# A nanobody against the *Conservatibacter flavescens* polymerase beta nucleotidyltransferase domain-containing protein

A methionine on a largely polar helix marked the binding site, with a beta strand running nearby. The target was the polymerase beta nucleotidyltransferase domain-containing protein of *Conservatibacter flavescens*, possibly represented by just one domain, and the binder was a 121-residue nanobody.

Target sequence: MMFGLTQRVIDKINTVFMAYPEVEKVIIYGSRAKGTFREGSDIDLAMIGEHLNENLRSRIYWQLDDLDTPYLFDLSLLSSITNEKLIADIKRDGQPFYIKNKENE

Starting nanobody: QVQLVESGGGLVQAGGSLRLSCAASGYTSSISAMGWFRQAPGKEREGVAAMTWSGEVTLYADSVKGRFTISRDKGKNTVYLQMDSLKPEDTATYYCAAVAYTEGGTLYMHWGQGTQVTVSS

This is the structural model for those sequences.
């Protein structure tokens, strides 16, 4: 069990990400990355990819939301985050969740 | 690691059918999900279909919904793509892909070599 999530839940999430070649990497952050989560804590994810845009983010978000799980997702494009405190939190606490290519990681 | 080998590509007339297979070998117990992608000449590689290894979730590109079906046989470590009502627009190299866990719990995508599908009018 990683980030307080079962393998079943993680497998569902990553099926969505693999379906979009534009998603190059996903970082999990927030309480689940820090280990301070509670049972019902949100799943906070930031996506990385040069060809990602808001239309893709929205489409991916709704597919995540439609996965029969009890969790709420907070899905962002890392490149679009402007809140400096949030950027710092992700840099400090973020952990790799999904990596498309096994390069330099 | 995980190794993927596709088969079943070929030449078919429009309206016809093909079934692609992708056999996984190596560290297959780490597979989280598998899927199919395609790339036509001069175009970006695009997702076609994906599924959890459990079979619980399946996803399709809008352009193939109702015509293509992804499935798997866990005992053979094989994923399939049944392609019906084929159109010339489906002509591409089709790649199998798998997302698998590493020792550290991070997931990486692995690719097959590709198999050619050509749909003639």
């Amino acid at each position: 069990m990683m980030f307080g999530l079962t393998q079943r839940v993680i497998d569902k999430i990553n099926t969505v990400f693999m379906a979009y070649p534009e998603v190059e990497k996903v970082i999990i952050y927030g309480s689940r990355a820090k280990g301070t989560f509670r049972e019902g804590s949100d799943i906070d994810l930031a996506m990385i990819g040069e060809h990602l845009n808001e239309n893709l983010r929205s489409r991916i978000y709704w597919q995540l939301d439609d996965l029969d799980t009890p969790y709420l997702f907070d899905l962002s494009l890392l490149s679009s985050i402007t809140n400096e405190k949030l950027i710092a939190d992700i840099k400090r606490d973020g952990q790799p969740f999904y990596i498309k290519n096994k390069e330099n990681e | 690691q995980v190794q993927l080998v596709e088969s079943g590509g070929g030449l078919v007339q429009a309206g016809g059918s093909l079934r692609l297979s992708c056999a996984a070998s190596g560290y297959t117990s780490s597979i989280s999900a598998m899927g199919w992608f395609r790339q036509a000449p001069g175009k970006e590689r695009e997702g076609v279909a994906a599924m959890t290894w459990s079979g619980e979730v399946t996803l399709y590109a809008d352009s193939v919904k109702g015509r293509f079906t992804i499935s798997r046989d866990k005992g053979k470590n094989t994923v399939y793509l049944q392609m019906d009502s084929l159109k010339p627009e489906d002509t591409a190299t089709y790649y199998c892909a798998a997302v698998a866990y590493t020792e550290g719990g991070t997931l990486y995508m692995h690719w097959g070599q590709g198999t050619q599908v050509t749909v003639s009018s």

All structures and outcomes here came from computation, and none was measured experimentally. Numbering runs sequentially along each chain rather than following an antibody scheme. Each variant was made from, and compared with, the best design up to that point, called the reference.

## 1. G35I and A50S

With G35I and A50S, predicted binding was far weaker than for the starting design. Gly35 in CDR1 had only grazed target Met18, while Ala50 in CDR2 rested against it. The variant could not be placed reliably on the target. Crowding by isoleucine was a plausible cause, but the polar serine may also have contributed.

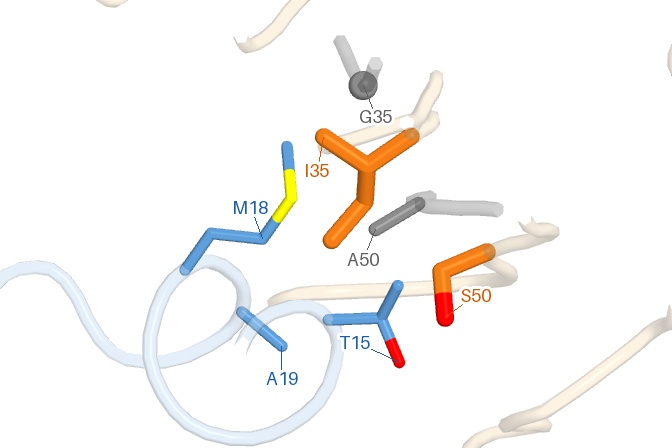
G35I and A50S near target Thr15, Met18 and Ala19, with old side chains in gray, new ones in orange and target residues in blue. Only one of the repeated predictions is pictured each time, with dashes for its possible hydrogen bonds; only those that persist from model to model count as bonds in the text.

## 2. A50Q and V57W

The CDR2 mutations A50Q and V57W improved the modelled interface, and this variant became the reference. Gln50 kept alanine's contact with target Met18 and also reached Thr15 and Ala19. Trp57 covered target Lys12 and Leu67, as valine had, and extended to Asp66 and Asp68. The larger side chains probably covered more surface, although neither could be credited alone.

Elsewhere, binder Ser32 gained a hydrogen bond to target Asn14, and binder Tyr101 gained one to target Gln7. Binder Glu56 lost its salt bridge to target Lys12.

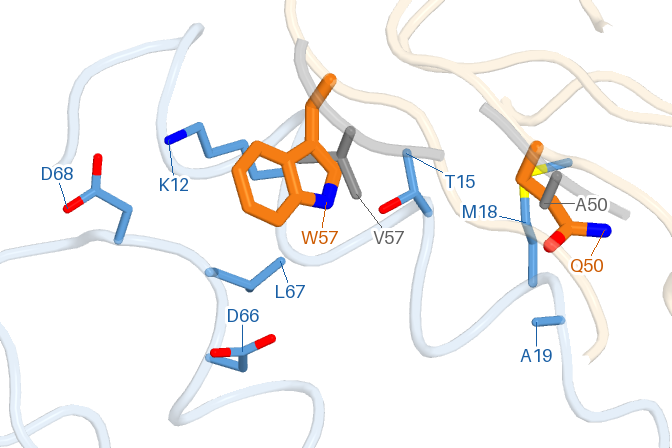
A50Q and V57W with target Lys12, Thr15, Met18, Ala19 and Asp66 to Asp68.

## 3. L107R

L107R, in CDR3, was expected to give a weaker binder. Leucine had lain against target Tyr98, whereas arginine met target Ile10 instead. The backbone hydrogen bond to target Ile99 survived, but binder Tyr101 lost its bond to target Gln7. A charged side chain may have suited these hydrophobic neighbours less well.

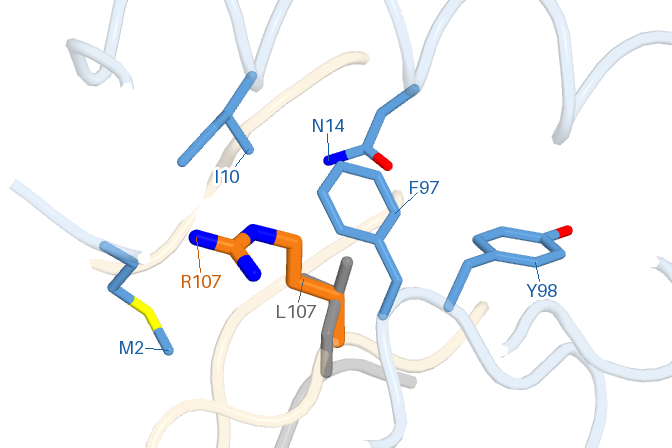
L107R with target Ile10, Asn14, Phe97 and Tyr98.

## 4. A98S and Y101V

The modelled interface deteriorated with A98S and Y101V, both in CDR3. Binder position 98 only brushed target Met18 before and after. Tyr101 had leaned on target Met2 and Gln7 and hydrogen-bonded to the latter, while valine made no lasting contact. Lost reach was the likelier explanation, though the mutations were not separated.

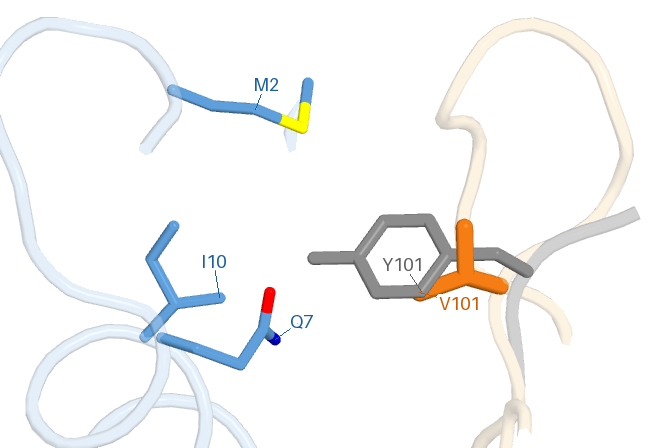
Y101V with target Met2, Gln7 and Ile10.

## 5. S32N and T52Y

Combining S32N with T52Y made predicted binding much weaker. Ser32 in CDR1 had hydrogen-bonded to target Asp11 and Asn14, and Thr52 in CDR2 had sat against target Asp11 and Lys12. No trustworthy complex emerged, perhaps because one or both larger residues lacked room against the helix.

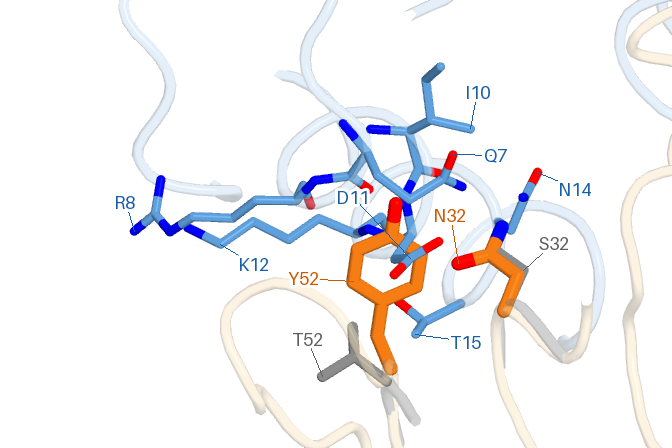
S32N and T52Y, laid onto the reference pose, with target Asp11, Lys12, Asn14 and Thr15.

## 6. S32T

S32T alone caused the modelled interface to deteriorate sharply. Threonine retained a hydroxyl, yet it lost serine's hydrogen bonds to target Asp11 and Asn14 and merely skimmed Gln7 and Asp11. Its extra methyl group probably kept the hydroxyl from adopting the same geometry.

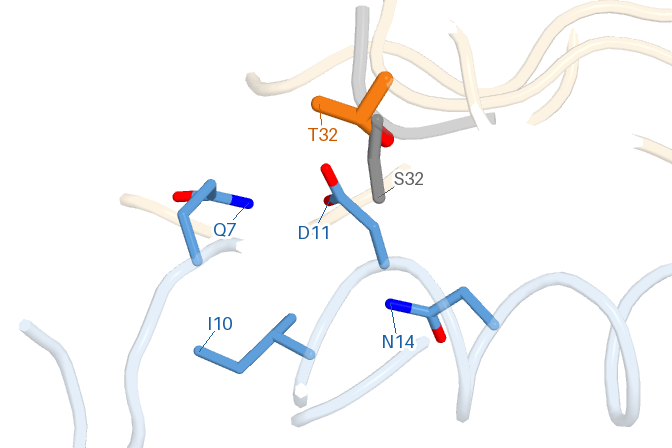
S32T with target Gln7, Ile10, Asp11 and Asn14.

## 7. G35M and Y101R

The variant carrying G35M and Y101R was expected to be a far weaker binder. It added a long side chain where glycine had approached target Met18, and removed the tyrosine that engaged target Met2 and Gln7. Its position on the target was too uncertain to show which change mattered.

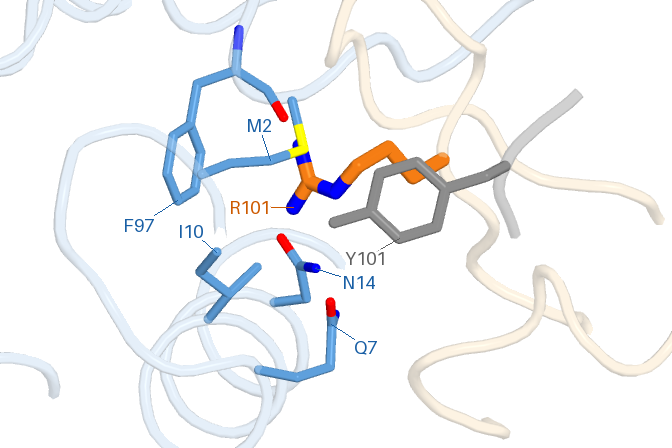
Y101R, laid onto the reference pose, with target Met2, Gln7, Ile10 and Asn14.

## 8. M34A and G104E

Predicted binding was stronger with M34A and G104E, and both were carried forward. Position 34 in CDR1 remained at the fringe of target Met18, and position 104 in CDR3 had no persistent target contact as either residue. Binder Leu107 gained contact with target Asn14. The mutated residues' own contacts did not explain the gain, which may have come from altered loop shape.

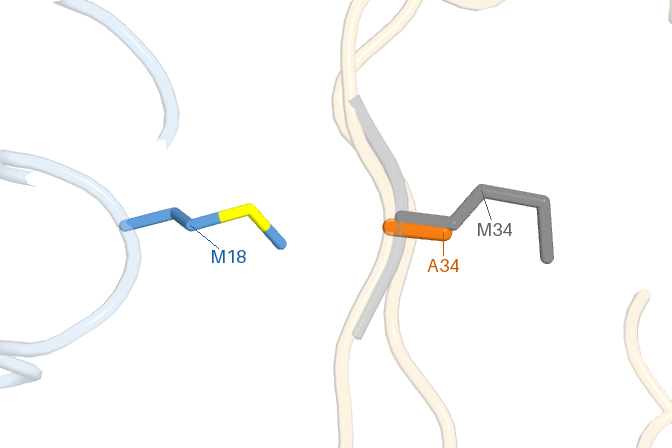
M34A with target Met18.

## 9. L59W and Y101F

L59W together with Y101F left predicted binding far weaker. Leu59 in CDR2 had touched target Val16 and Gln63, and Tyr101 had hydrogen-bonded to target Gln7. The variant had no dependable binding orientation. Either the bulk of tryptophan or the loss of the tyrosine hydroxyl could have been responsible.

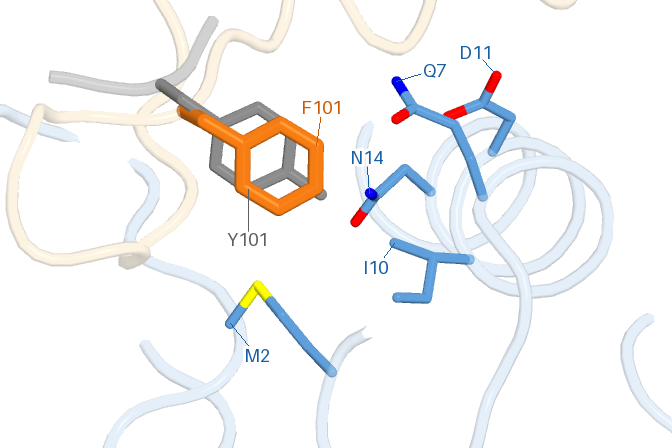
Y101F with target Met2, Gln7, Ile10 and Asp11.

## 10. E56A

After E56A, the modelled interface deteriorated. This CDR2 glutamate had formed a salt bridge with target Arg8, which alanine scarcely reached. No other contact changed, so the lost charge pair was the most likely cause.

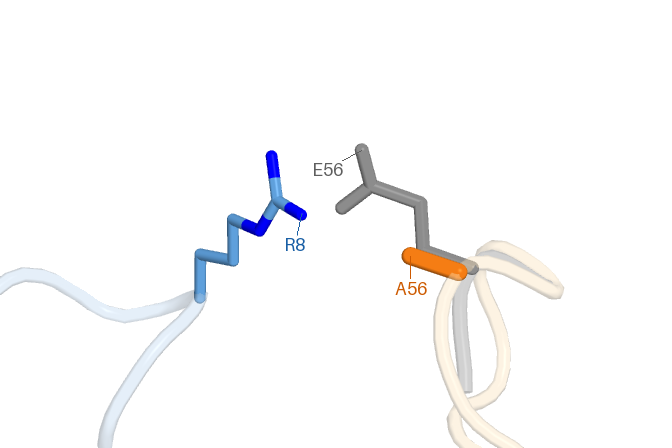
E56A with target Arg8.

## 11. T106L

T106L left predicted binding about the same, and the reference kept threonine. This CDR3 residue had made only glancing contact with target Ile99, while leucine settled against target Pro96. The new hydrophobic contact apparently offered no net advantage.

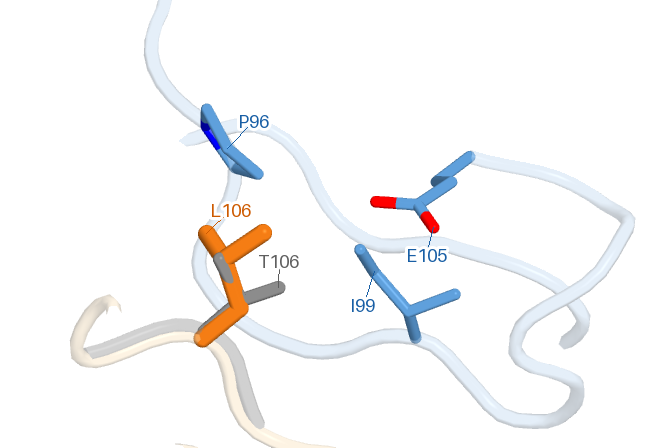
T106L with target Pro96, Ile99 and Glu105.

## 12. S32G and Q50E

A much weaker binder was expected from S32G and Q50E. Glycine removed the hydroxyl that had bonded to target Asp11 and Asn14. Glutamate introduced a charge where glutamine had fitted against the uncharged target residues Thr15, Met18 and Ala19. Both changes could have been costly, but no credible pose was available to distinguish them.

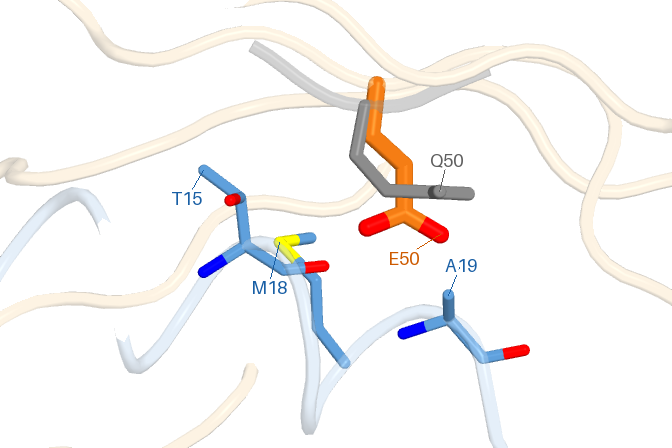
Q50E with target Thr15, Met18 and Ala19.

## 13. Y108Q

With Y108Q in CDR3, the modelled interface deteriorated greatly. Tyrosine had spanned target Ile99, Asn101 and Lys102, of which glutamine retained only Lys102. Binder Phe37, Tyr101 and Leu107 also lost contact with target Pro21, Met2 and Asn14, respectively. The ring probably helped seat the loop as well as supplying its own contact surface.

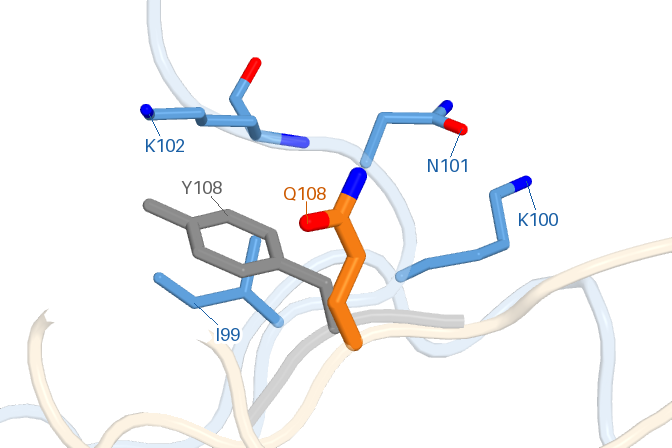
Y108Q with target Ile99, Lys100, Asn101 and Lys102.

## 14. V99I

The CDR3 mutation V99I weakened predicted binding. Isoleucine lay against target Met18 and Tyr98 just as valine had. However, binder Leu107 lost both its contact with target Asn14 and its backbone hydrogen bond to target Ile99. The added carbon may have nudged the loop away from the target strand.

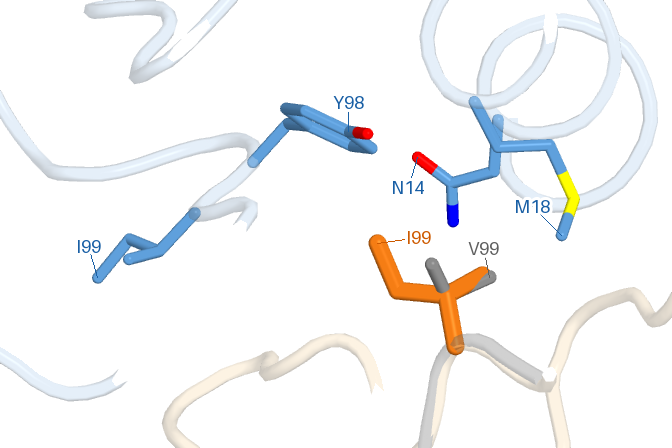
V99I with target Asn14, Met18, Tyr98 and Ile99.

## 15. S32A and L107K

Predicted binding was far weaker for S32A with L107K. Ala32 could not reproduce serine's hydrogen bonds to target Asp11 and Asn14. Lys107 kept the backbone bond to target Ile99, but traded leucine's contacts with Asn14 and Tyr98 for contact with target Phe97 and a bond to its backbone. Given S32T and L107R, both mutations plausibly contributed.

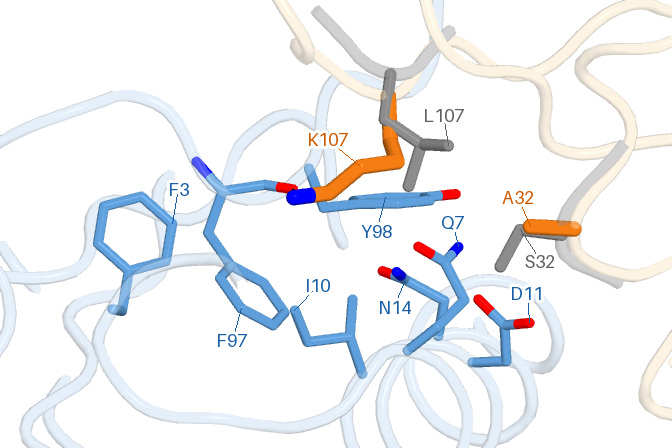
S32A and L107K with target Asp11, Asn14, Phe97 and Tyr98.

## 16. S32N

On its own, S32N was expected to produce a much weaker binder. Asparagine still hydrogen-bonded to target Asp11 but no longer to Asn14, and binder Tyr101 lost its bond to target Gln7. Polarity alone seemed insufficient, since only serine engaged both helix residues at once.

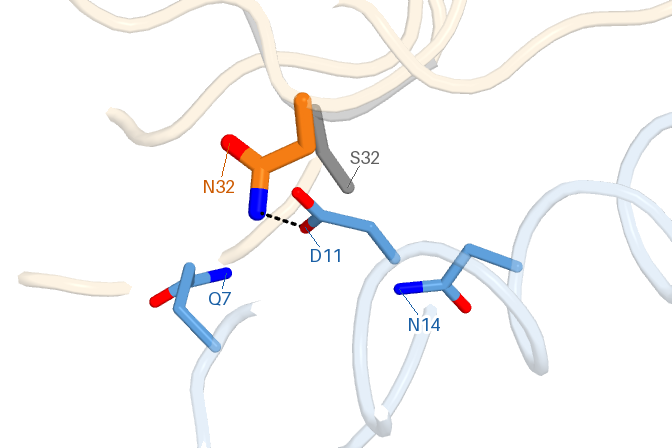
S32N with target Gln7, Asp11 and Asn14.

## 17. G35M and W57Q

G35M and W57Q made the modelled interface deteriorate severely. The variant lacked the broad ring that had covered target Lys12 and Asp66 to Asp68, and it found no convincing placement. Every variant that enlarged binder Gly35 had ended this way. That suggested little room near target Met18, although each carried a second mutation.

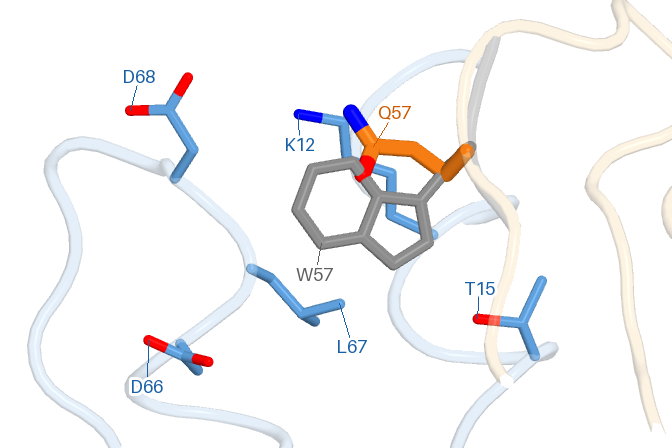
W57Q, laid onto the reference pose, with target Lys12, Asp66, Leu67 and Asp68.

## 18. Q50A and M109L

Pairing the reversion Q50A with M109L gave far weaker predicted binding. Ala50 kept target Thr15 and Met18 but fell short of Ala19. In CDR3, Leu109 still touched target Met18 and Lys100 and kept the backbone bond to target Ile99, while losing the one to Lys100. Binder Tyr101 and Leu107 also lost contacts, and the cost could not be assigned to either mutation.

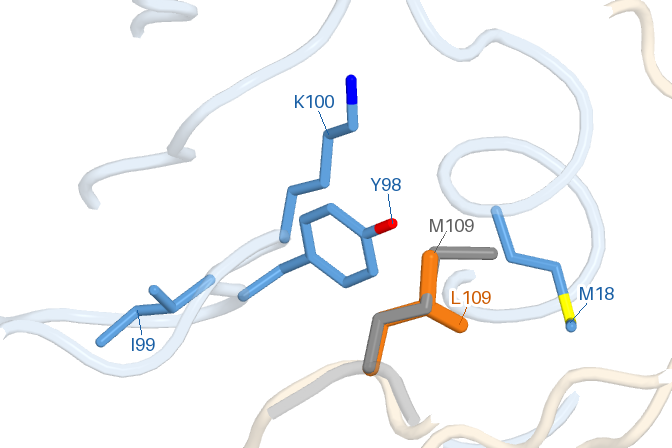
M109L with target Met18, Tyr98, Ile99 and Lys100.

## 19. A97P

A97P, at the base of CDR3, improved the modelled interface and was retained. Proline pressed against target Met18, which alanine had hardly reached. Binder Val99 gained contact with target Asn14, and binder Tyr101 met target Ile10 and hydrogen-bonded to Asp11. Framework Phe37, however, lost target Met18, Ala19 and Pro21. Proline may have helped both by direct packing and by restraining the loop.

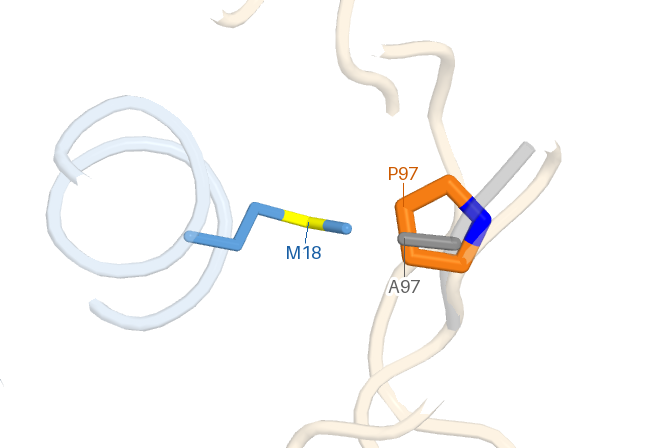
A97P with target Met18.

## The final design

The best design overall carried M34A, A50Q, V57W, A97P and G104E, and was expected to be a far stronger binder than the starting nanobody.

Final sequence: QVQLVESGGGLVQAGGSLRLSCAASGYTSSISAAGWFRQAPGKEREGVAQMTWSGEWTLYADSVKGRFTISRDKGKNTVYLQMDSLKPEDTATYYCPAVAYTEEGTLYMHWGQGTQVTVSS

Its interface was predicted with confidence, although CDR3 lay differently along the target strand than in earlier models. Binder Thr106 made backbone hydrogen bonds with target Phe97 and Ile99, and binder Tyr108 with target Ile99 and Asn101. Binder Leu107 and Met109 had supplied this kind of pairing before, so the pairing itself was more consistent than its exact register. Tyr108 now also rested against target Met18, Tyr98 and Lys100.

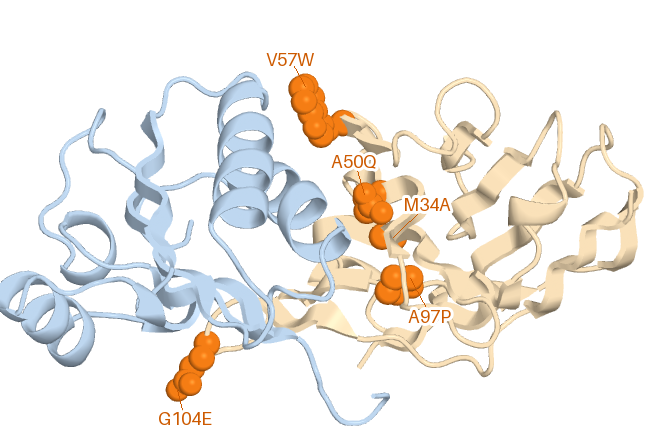
The final complex, with the target in pale blue, the binder in pale orange and side chains that differ from the start as orange spheres.

## What this target wants from a binder

Along the polar part of the target helix, the predictions favored serine at binder position 32 to bridge target Asp11 and Asn14, and glutamate at 56 to pair with target Arg8. Around target Met18 and the strand, they favored proline at binder position 97, valine over isoleucine at 99, leucine over a basic residue at 107 and tyrosine at 108, with the CDR3 backbone bonded to target Ile99. Single mutations supported each of these side-chain preferences.

Support for the binder's neutral Gln50, broad Trp57 and hydrogen-bonding aromatic Tyr101 came only from paired mutations, as did the unexplained benefit of Ala34 with Glu104. The predictions most clearly disfavored replacing binder Ser32 or exchanging Tyr108 for glutamine. With less certainty, they also argued against bulk at binder positions 35, 52 and 59 and a negative charge at 50.